The target is a nucleoside 2-deoxyribosyltransferase from Planctomycetota. Its binding site is a largely helical surface, flanked by loops, where aromatic and aliphatic side chains lie among polar and charged ones.

Target sequence: MKIFLAGIMQGSHFGTLVHDQQYRQSLRTILEAHWPQAEVYDPFAGHANSISYSRNRAREVFLEHVDMCRRADLVIAFIPEASLGTAIEIWEAWQHGRTVVTISPMVHNWVVLLASAKVYRDQEEFQAALHSGQIDSLVKKSKTAKTD

The starting design is a helical minibinder of 86 residues: NKKIEMLKGIAEIAEEELEEFKKNGNADYDELQFIIAILDFIIDYIDDYIKKTKSAKDKKAYKKLKKQISDVLKELEKLLKKAEKQ

A model of the two together, with the target as the first chain:
Amino acid sequence: MKIFLAGIMQGSHFGTLVHDQQYRQSLRTILEAHWPQAEVYDPFAGHANSISYSRNRAREVFLEHVDMCRRADLVIAFIPEASLGTAIEIWEAWQHGRTVVTISPMVHNWVVLLASAKVYRDQEEFQAALHSGQIDSLVKKSKTAKTD
Amino acid sequence: NKKIEMLKGIAEIAEEELEEFKKNGNADYDELQFIIAILDFIIDYIDDYIKKTKSAKDKKAYKKLKKQISDVLKELEKLLKKAEKQ
């Protein structure tokens, strides 16, 4: 099972404004405990210095992350505020029939509403849903729909 | 058309990002480069949709969105040049 952590990519508005880097570490730990064999990709873990990347390097890294979203089984997006990079990532996942769940107070944004199978207000709501098996059900439902 | 609805949402976010850069006054050079790279990528997507769509109505909508996003890109490029002088 491949999981991509969208919306915490270094070098976007997250890295310089309202991003909480401890949030990513906490989320990864919870996911790895729930799915011990899952491949959790955290774009920040490999690109801690991405805010200083050149335009060409930043484009290359972004395109790699978009490709990873297209191939993921589950994309978990953290969107505490508007982010164009994250909007593209969840849009690409949605277009390729991937399960997107979003943690965001922005419940009225068109991209969030259209791309997300479920939107959680905060990490506490996400954790409760994860432990109850709701996220597992969303992933299974998406795979069944794709075979049609 | 869900693709058009998604692009409308993306265009709206792009405009919000631009306004935040203008509001803050001290535009971050690397953040501007990153957003410009994303908008270039989005324009490539819209061009592909224009090429593939058979609907004249949808094609017109895609072209309108392309212009809207291209205008944002042009404004961001102005801000980038200003940031280079610092």

All structures and outcomes here are computed predictions, not measurements. Each round makes its swaps in the best design so far and is compared with that design.

Q: In the binder's second helix, Phe34 rests against the target's Ala58 and Phe62, Ile36 against Arg55, and Ile42 against Leu84 and Ile88. Would swapping Phe34 to Ile, Ile36 to Asp and Ile42 to Phe make the binder better?

A: Probably not; it looks worse. The binder cannot be placed reliably, so its new contacts are unknown. Reshaping several hydrophobic side chains at once may spoil the fit.

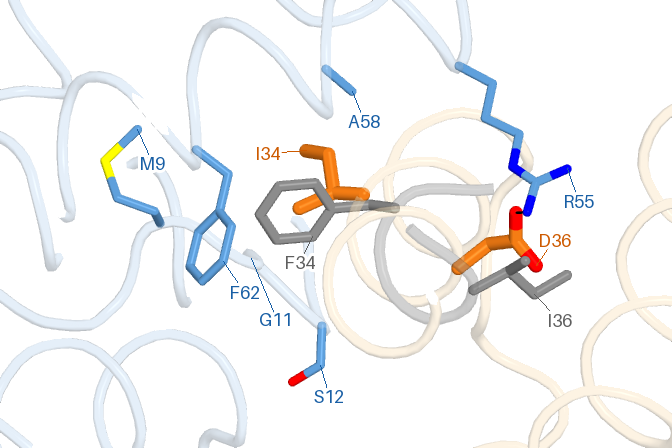
Phe34 to Ile and Ile36 to Asp near the target's Arg55, Ala58 and Phe62, with old side chains gray, new ones orange and target residues blue. Dashes in these pictures mark polar contacts in a single prediction; the text goes by what most predictions agree on, which may be fewer bonds.

Q: Binder Glu17, in the first helix, hydrogen-bonds to the target's His13, while binder Asp40, in the second, grazes Arg55 and Arg59. Do Glu17 to Gln and Asp40 to Phe reduce the binder's hold?

A: Yes, the predicted hold is reduced, and the binder's position is uncertain. Both swaps remove negative charge, which may matter near the target's arginines.

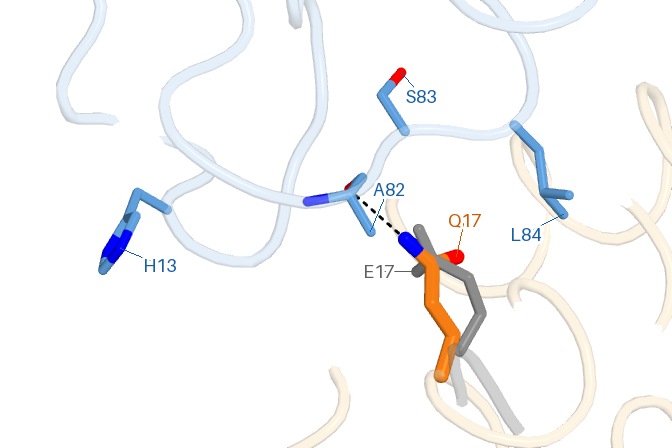
Glu17 to Gln, with the target's His13, Ala82, Ser83 and Leu84.

Q: Binder Phe21, in the first helix, leans on the target's His13, and binder Phe34 on Ala58 and Phe62. Is Phe21 to Met with Phe34 to Tyr a gain, a loss or neutral for binding?

A: Neutral, by prediction, so neither swap is kept. Met21 has no consistent partner, and Tyr34 meets the target's Gln10 instead. The contact with His13 seems dispensable, and position 34 appears to tolerate another aromatic ring.

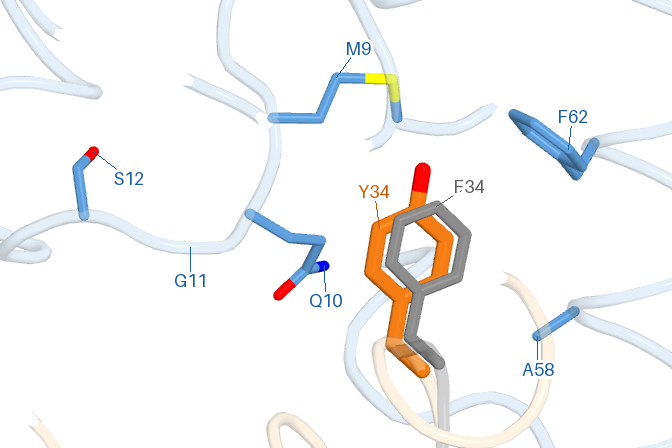
Phe34 to Tyr, with the target's Gln10, Ala58 and Phe62.

Q: Binder Glu16, in the first helix, only skims the target's Ala82, and binder Glu31, in the second, skims Ser12 and His13. Suppose Glu16 to His and Glu31 to Ser were introduced. What would happen to binding?

A: It would probably weaken. No dependable binding arrangement emerges. Such faint original contacts do not explain the result, though negative charge is again removed.

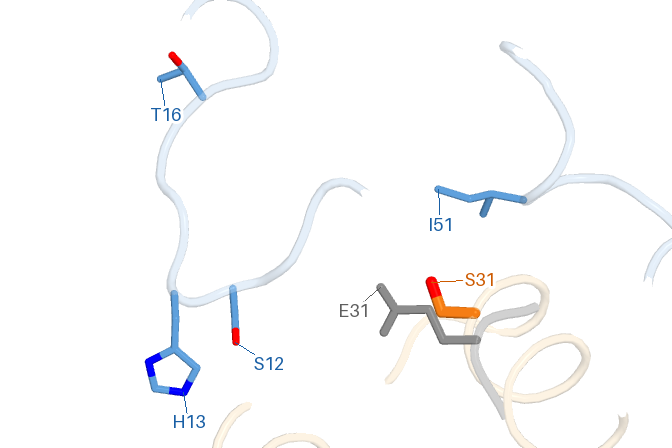
Glu31 to Ser, with the target's Ser12, His13, Thr16 and Ile51.

Q: Binder Phe21 touches the target's His13, and binder Leu39, in the second helix, sits against Leu84. Would Phe21 to Arg and Leu39 to Asn make the binder better?

A: Probably not; it looks unchanged. Arg21 finds no stable partner, and Asn39 only brushes the target's Leu84. Neither original contact seems essential at this stage, and the starting design stays.

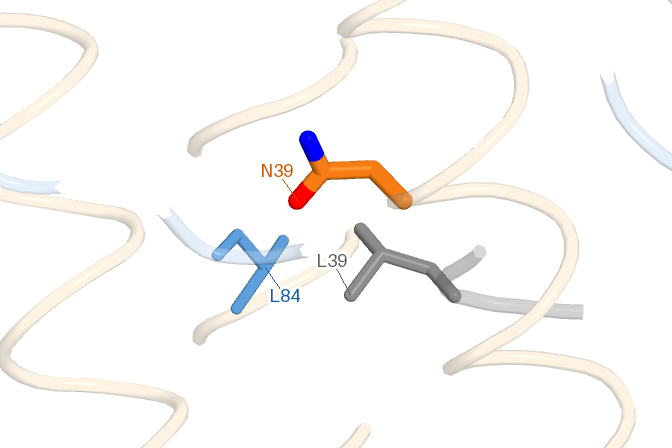
Leu39 to Asn, beside the target's Leu84.

Q: Binder Gly9, in the first helix, hardly reaches the target's Trp110 and Val111. In the second, Gln33 touches the target's Arg55, and Ile38 lies against Phe62, Leu84 and Ile88. Do Gly9 to Gln, Gln33 to Ile and Ile38 to Gln loosen the hold?

A: No, the predicted hold becomes much firmer, and all three swaps are carried forward. Gln9 rests on the target's Val111, and Ile33 spreads across Tyr53, Arg55 and Ala58. Gln38 keeps the old neighbors and adds a hydrogen bond to the backbone of the target's Gly85. Its amide may satisfy a polar group within this greasy patch, but the swaps share the credit.

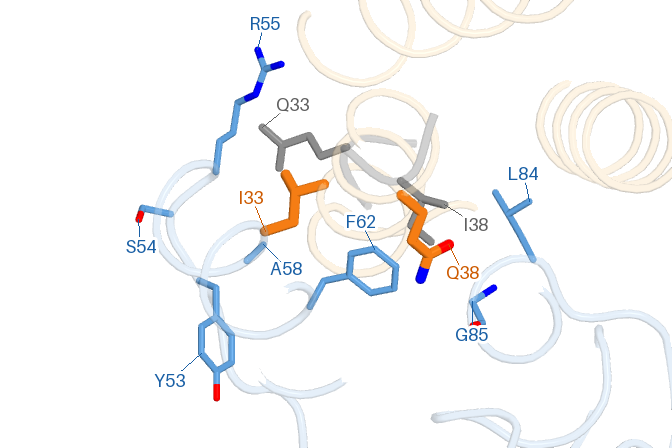
Ile38 to Gln and Gln33 to Ile, with the target's Tyr53, Arg55, Ala58, Phe62, Leu84 and Gly85.

Q: Binder Lys3, in the first helix, grazes the target's Trp91, and binder Glu77, in the third, forms a salt bridge with Arg55. Is Lys3 to Arg with Glu77 to Asp a gain, a loss or neutral?

A: A predicted loss. Arg3 skims the target's Gln95, and Asp77 keeps the salt bridge. Elsewhere, binder Phe41 parts from the target's Glu92. The shorter acid may shift the binder, but the contacts offer no clear explanation.

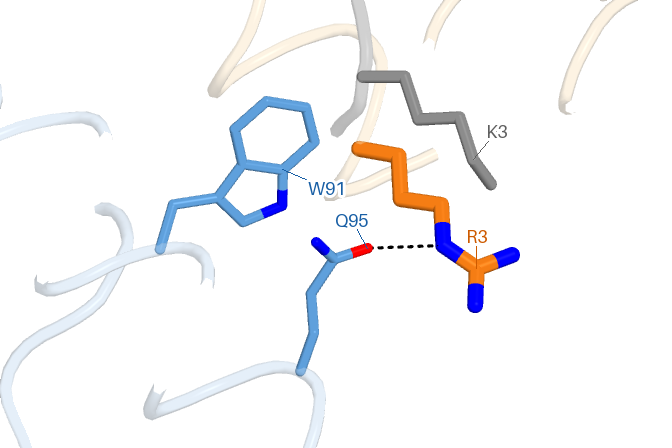
Lys3 to Arg, with the target's Trp91 and Gln95.

Q: In the binder's first helix, Lys2 lies against the target's Trp94 and Leu114, and Ile10 against Leu84. What would Lys2 to Asp and Ile10 to Met do to binding?

A: It would likely improve, and both swaps join the best design so far. Asp2 only brushes the target's Trp94, while Met10 reaches Leu84, Ala87, Ile88 and Trp91. Flexible methionine plausibly fills this hydrophobic patch better, and an acid can stabilize the start of a helix, so either may contribute.

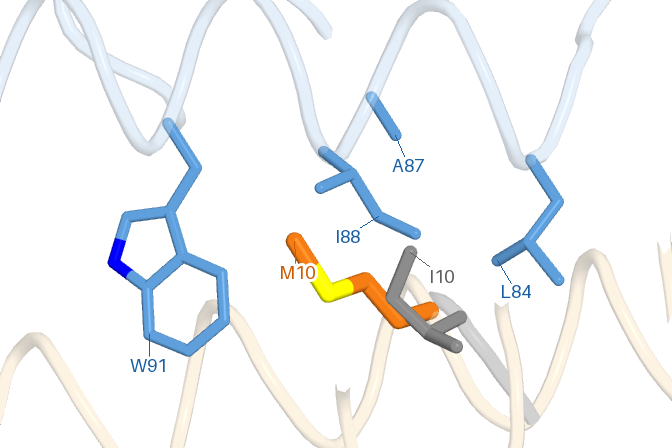
Ile10 to Met, with the target's Leu84, Ala87, Ile88 and Trp91.

Q: Binder Ile13, in the first helix, covers the target's Ala82, Ser83 and Leu84, and binder Ile33 covers Tyr53, Arg55 and Ala58. Would Ile13 to Phe and Ile33 to Val make the binder better?

A: Probably not; it looks worse. Phe13 gains the target's Ala87 and Val111 but leaves Ser83, and the smaller Val33 loses Tyr53. Excess bulk at one position or too little reach at the other could be responsible.

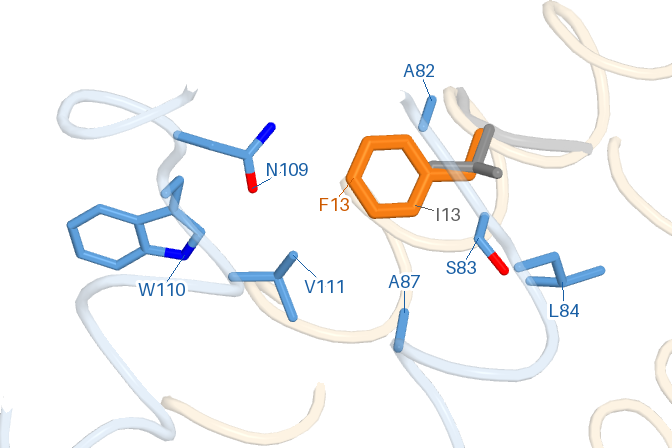
Ile13 to Phe, with the target's Ala82, Ser83, Leu84, Ala87 and Val111.

Q: In the binder's second helix, Phe34 now meets the target's Tyr53, Ala58 and Val61, and Ala37 meets Arg59. Binder Glu77 pairs with Arg55. Do Phe34 to Leu, Ala37 to Trp and Glu77 to Asp reduce the hold?

A: Yes, the modelled hold is reduced. Leu34 merely skims the target's Phe62, and Asp77 loses the salt bridge. Trp37 touches the target's Arg55, Ala58 and Arg59, but binder Ile33 loses Tyr53 and Ala58. The large indole may wedge the surfaces apart.

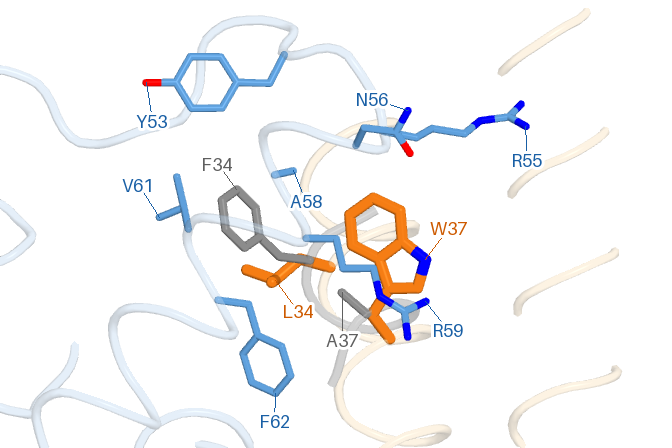
Phe34 to Leu and Ala37 to Trp, with the target's Tyr53, Arg55, Ala58, Arg59, Val61 and Phe62.

Q: Binder Met6, in the first helix, rests on the target's Trp91, and binder Asp30, in the second, on Ile51. Is Met6 to Val with Asp30 to Gln a gain, a loss or neutral?

A: A predicted gain, and both swaps are kept. Val6 touches the target's Trp91 and Val111. Gln30 lies along the target's Ser52 and Tyr53, hydrogen-bonding to the latter's backbone, and binder Gln9 now bonds to the backbone of the target's Trp110. Compact valine may let the first helix settle, while glutamine's amide suits exposed loop backbone.

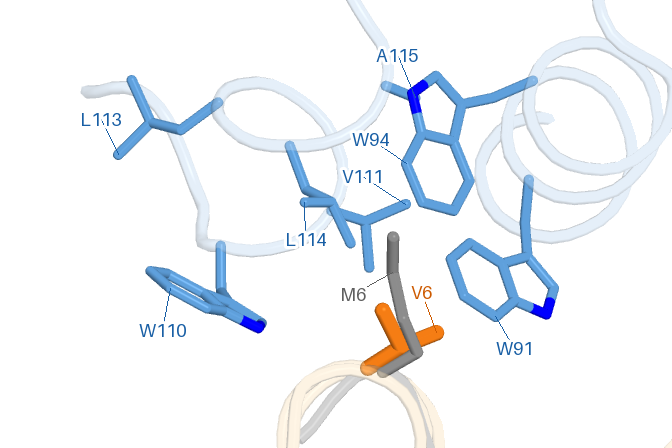
Met6 to Val, with the target's Trp91, Trp94, Trp110, Val111 and Leu114.

Q: Binder Lys3 now lies on the target's Trp91. In the second helix, Tyr29 grazes the target's Tyr53 and Arg55, and Gln38 sits among Phe62, Leu84, Gly85 and Ile88. What would follow from Lys3 to Arg, Tyr29 to Glu and Gln38 to His?

A: Probably little change in binding, and none is kept. Arg3 makes only faint contact, and Glu29 nothing lasting. His38 retains glutamine's neighbors, suggesting that another polar, mostly uncharged side chain can serve there.

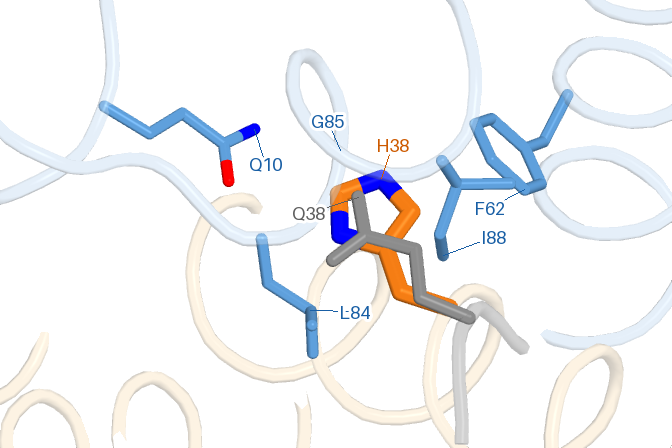
Gln38 to His, with the target's Gln10, Phe62, Leu84, Gly85 and Ile88.

Q: Binder Met10 touches the target's Leu84, Ala87, Ile88 and Trp91, and binder Gln38 touches Phe62, Leu84, Gly85 and Ile88. Would Met10 to Phe and Gln38 to Ile make the binder better?

A: Probably not; it looks far worse. Phe10 keeps the same partners, while Ile38 loses the target's Ile88 and binder Val6 loses Val111. A rigid ring may fit less well than methionine, and isoleucine cannot hydrogen-bond through its side chain. Either could matter.

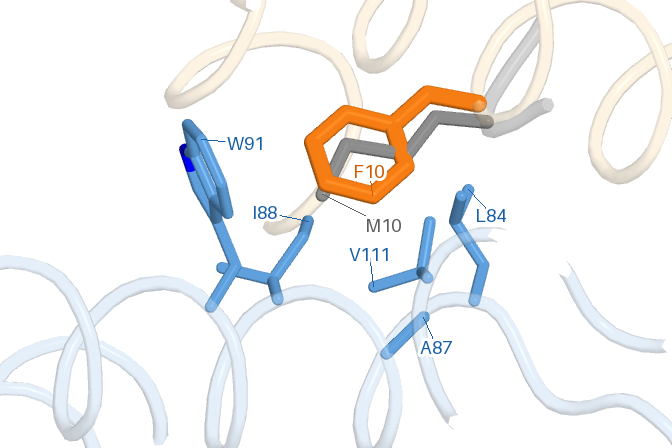
Met10 to Phe, with the target's Leu84, Ala87, Ile88, Trp91 and Val111.

Q: Binder Glu5, in the first helix, rests on the target's Trp110, and binder Gln38 occupies the patch between Phe62 and Gly85. Do Glu5 to Asp and Gln38 to Arg reduce the hold?

A: Yes, the predicted hold drops sharply. Asp5 scarcely reaches the target's Trp110, while Arg38 keeps glutamine's neighbors. Burying a long, charged side chain among hydrophobic residues is a plausible cause, though the swaps are not tested separately.

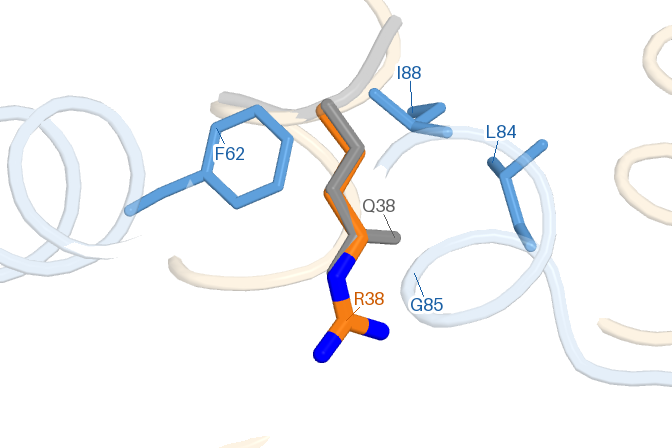
Gln38 to Arg, with the target's Phe62, Leu84, Gly85 and Ile88.

Q: Binder Glu5 touches the target's Trp110, and binder Leu80, in the third helix, touches Arg55. Is Glu5 to Ala with Leu80 to Tyr a gain, a loss or neutral?

A: Neutral, as modelled, so neither is adopted. Both new residues keep the old partners. Position 5 apparently needs no charge, which points toward Arg38 as the previous round's problem.

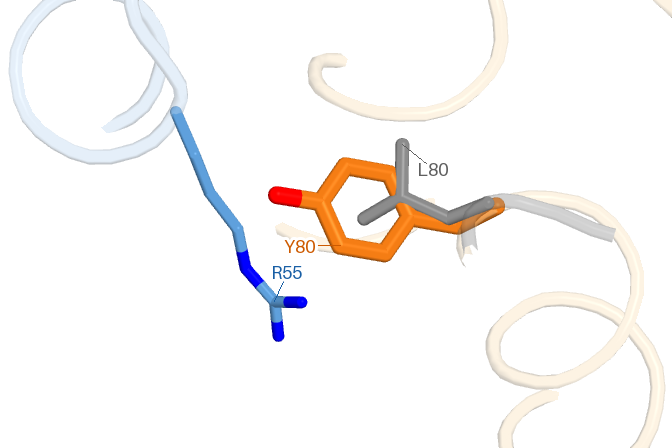
Leu80 to Tyr, beside the target's Arg55.

Q: Binder Gln38 nestles against the target's Phe62, Leu84, Gly85 and Ile88. Further along the second helix, Tyr45 hydrogen-bonds to the target's Glu92 and Gln95. What would Gln38 to Leu and Tyr45 to Val do to binding?

A: It would probably weaken. Leu38 keeps the same neighbors, but Val45 only skims the target's Glu92, and binder Glu17 loses its hydrogen bond to the backbone of the target's Leu84. Both swaps remove polar groups, and the lost hydrogen bonds are a likely cost.

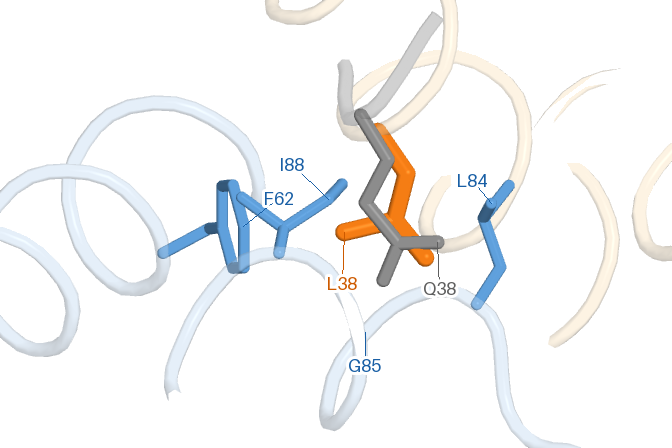
Gln38 to Leu, with the target's Phe62, Leu84, Gly85 and Ile88.

The best design overall carries Lys2 to Asp, Met6 to Val, Gly9 to Gln, Ile10 to Met, Asp30 to Gln, Gln33 to Ile and Ile38 to Gln. It is predicted to bind far better than the start, with a confidently modelled interface.

Final sequence: NDKIEVLKQMAEIAEEELEEFKKNGNADYQELIFIIAQLDFIIDYIDDYIKKTKSAKDKKAYKKLKKQISDVLKELEKLLKKAEKQ

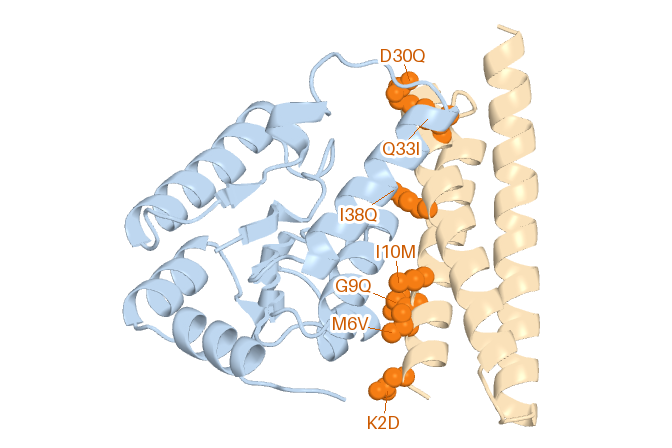
The whole final complex, with the target pale blue, the binder pale orange and side chains that differ from the start as orange spheres.

The predictions favor well-fitted hydrophobic side chains over the target's Phe62, Leu84, Ile88, Trp91 and Val111, supplied by binder Val6, Met10, Ile13, Phe41 and Ile42. Beside the target's Tyr53, Ala58 and Arg59, they favor isoleucine at binder position 33, an aromatic ring at 34 and a small residue at 37.

They also favor polar groups that meet the target's backbone: binder Gln9 at Trp110, Glu17 at Leu84 and Gln30 at Tyr53. Binder position 38 appears to want an uncharged polar side chain, such as glutamine or histidine, despite its greasy surroundings. Binder Tyr45 supplies hydrogen bonds to the target's Glu92 and Gln95, and binder Glu77 a salt bridge to Arg55.

The predictions argue against arginine or purely hydrophobic residues at binder position 38, large rings at 10, 13 and 37, and shortening Tyr45 or Glu77. Because every swap comes with others, each of these preferences remains an inference.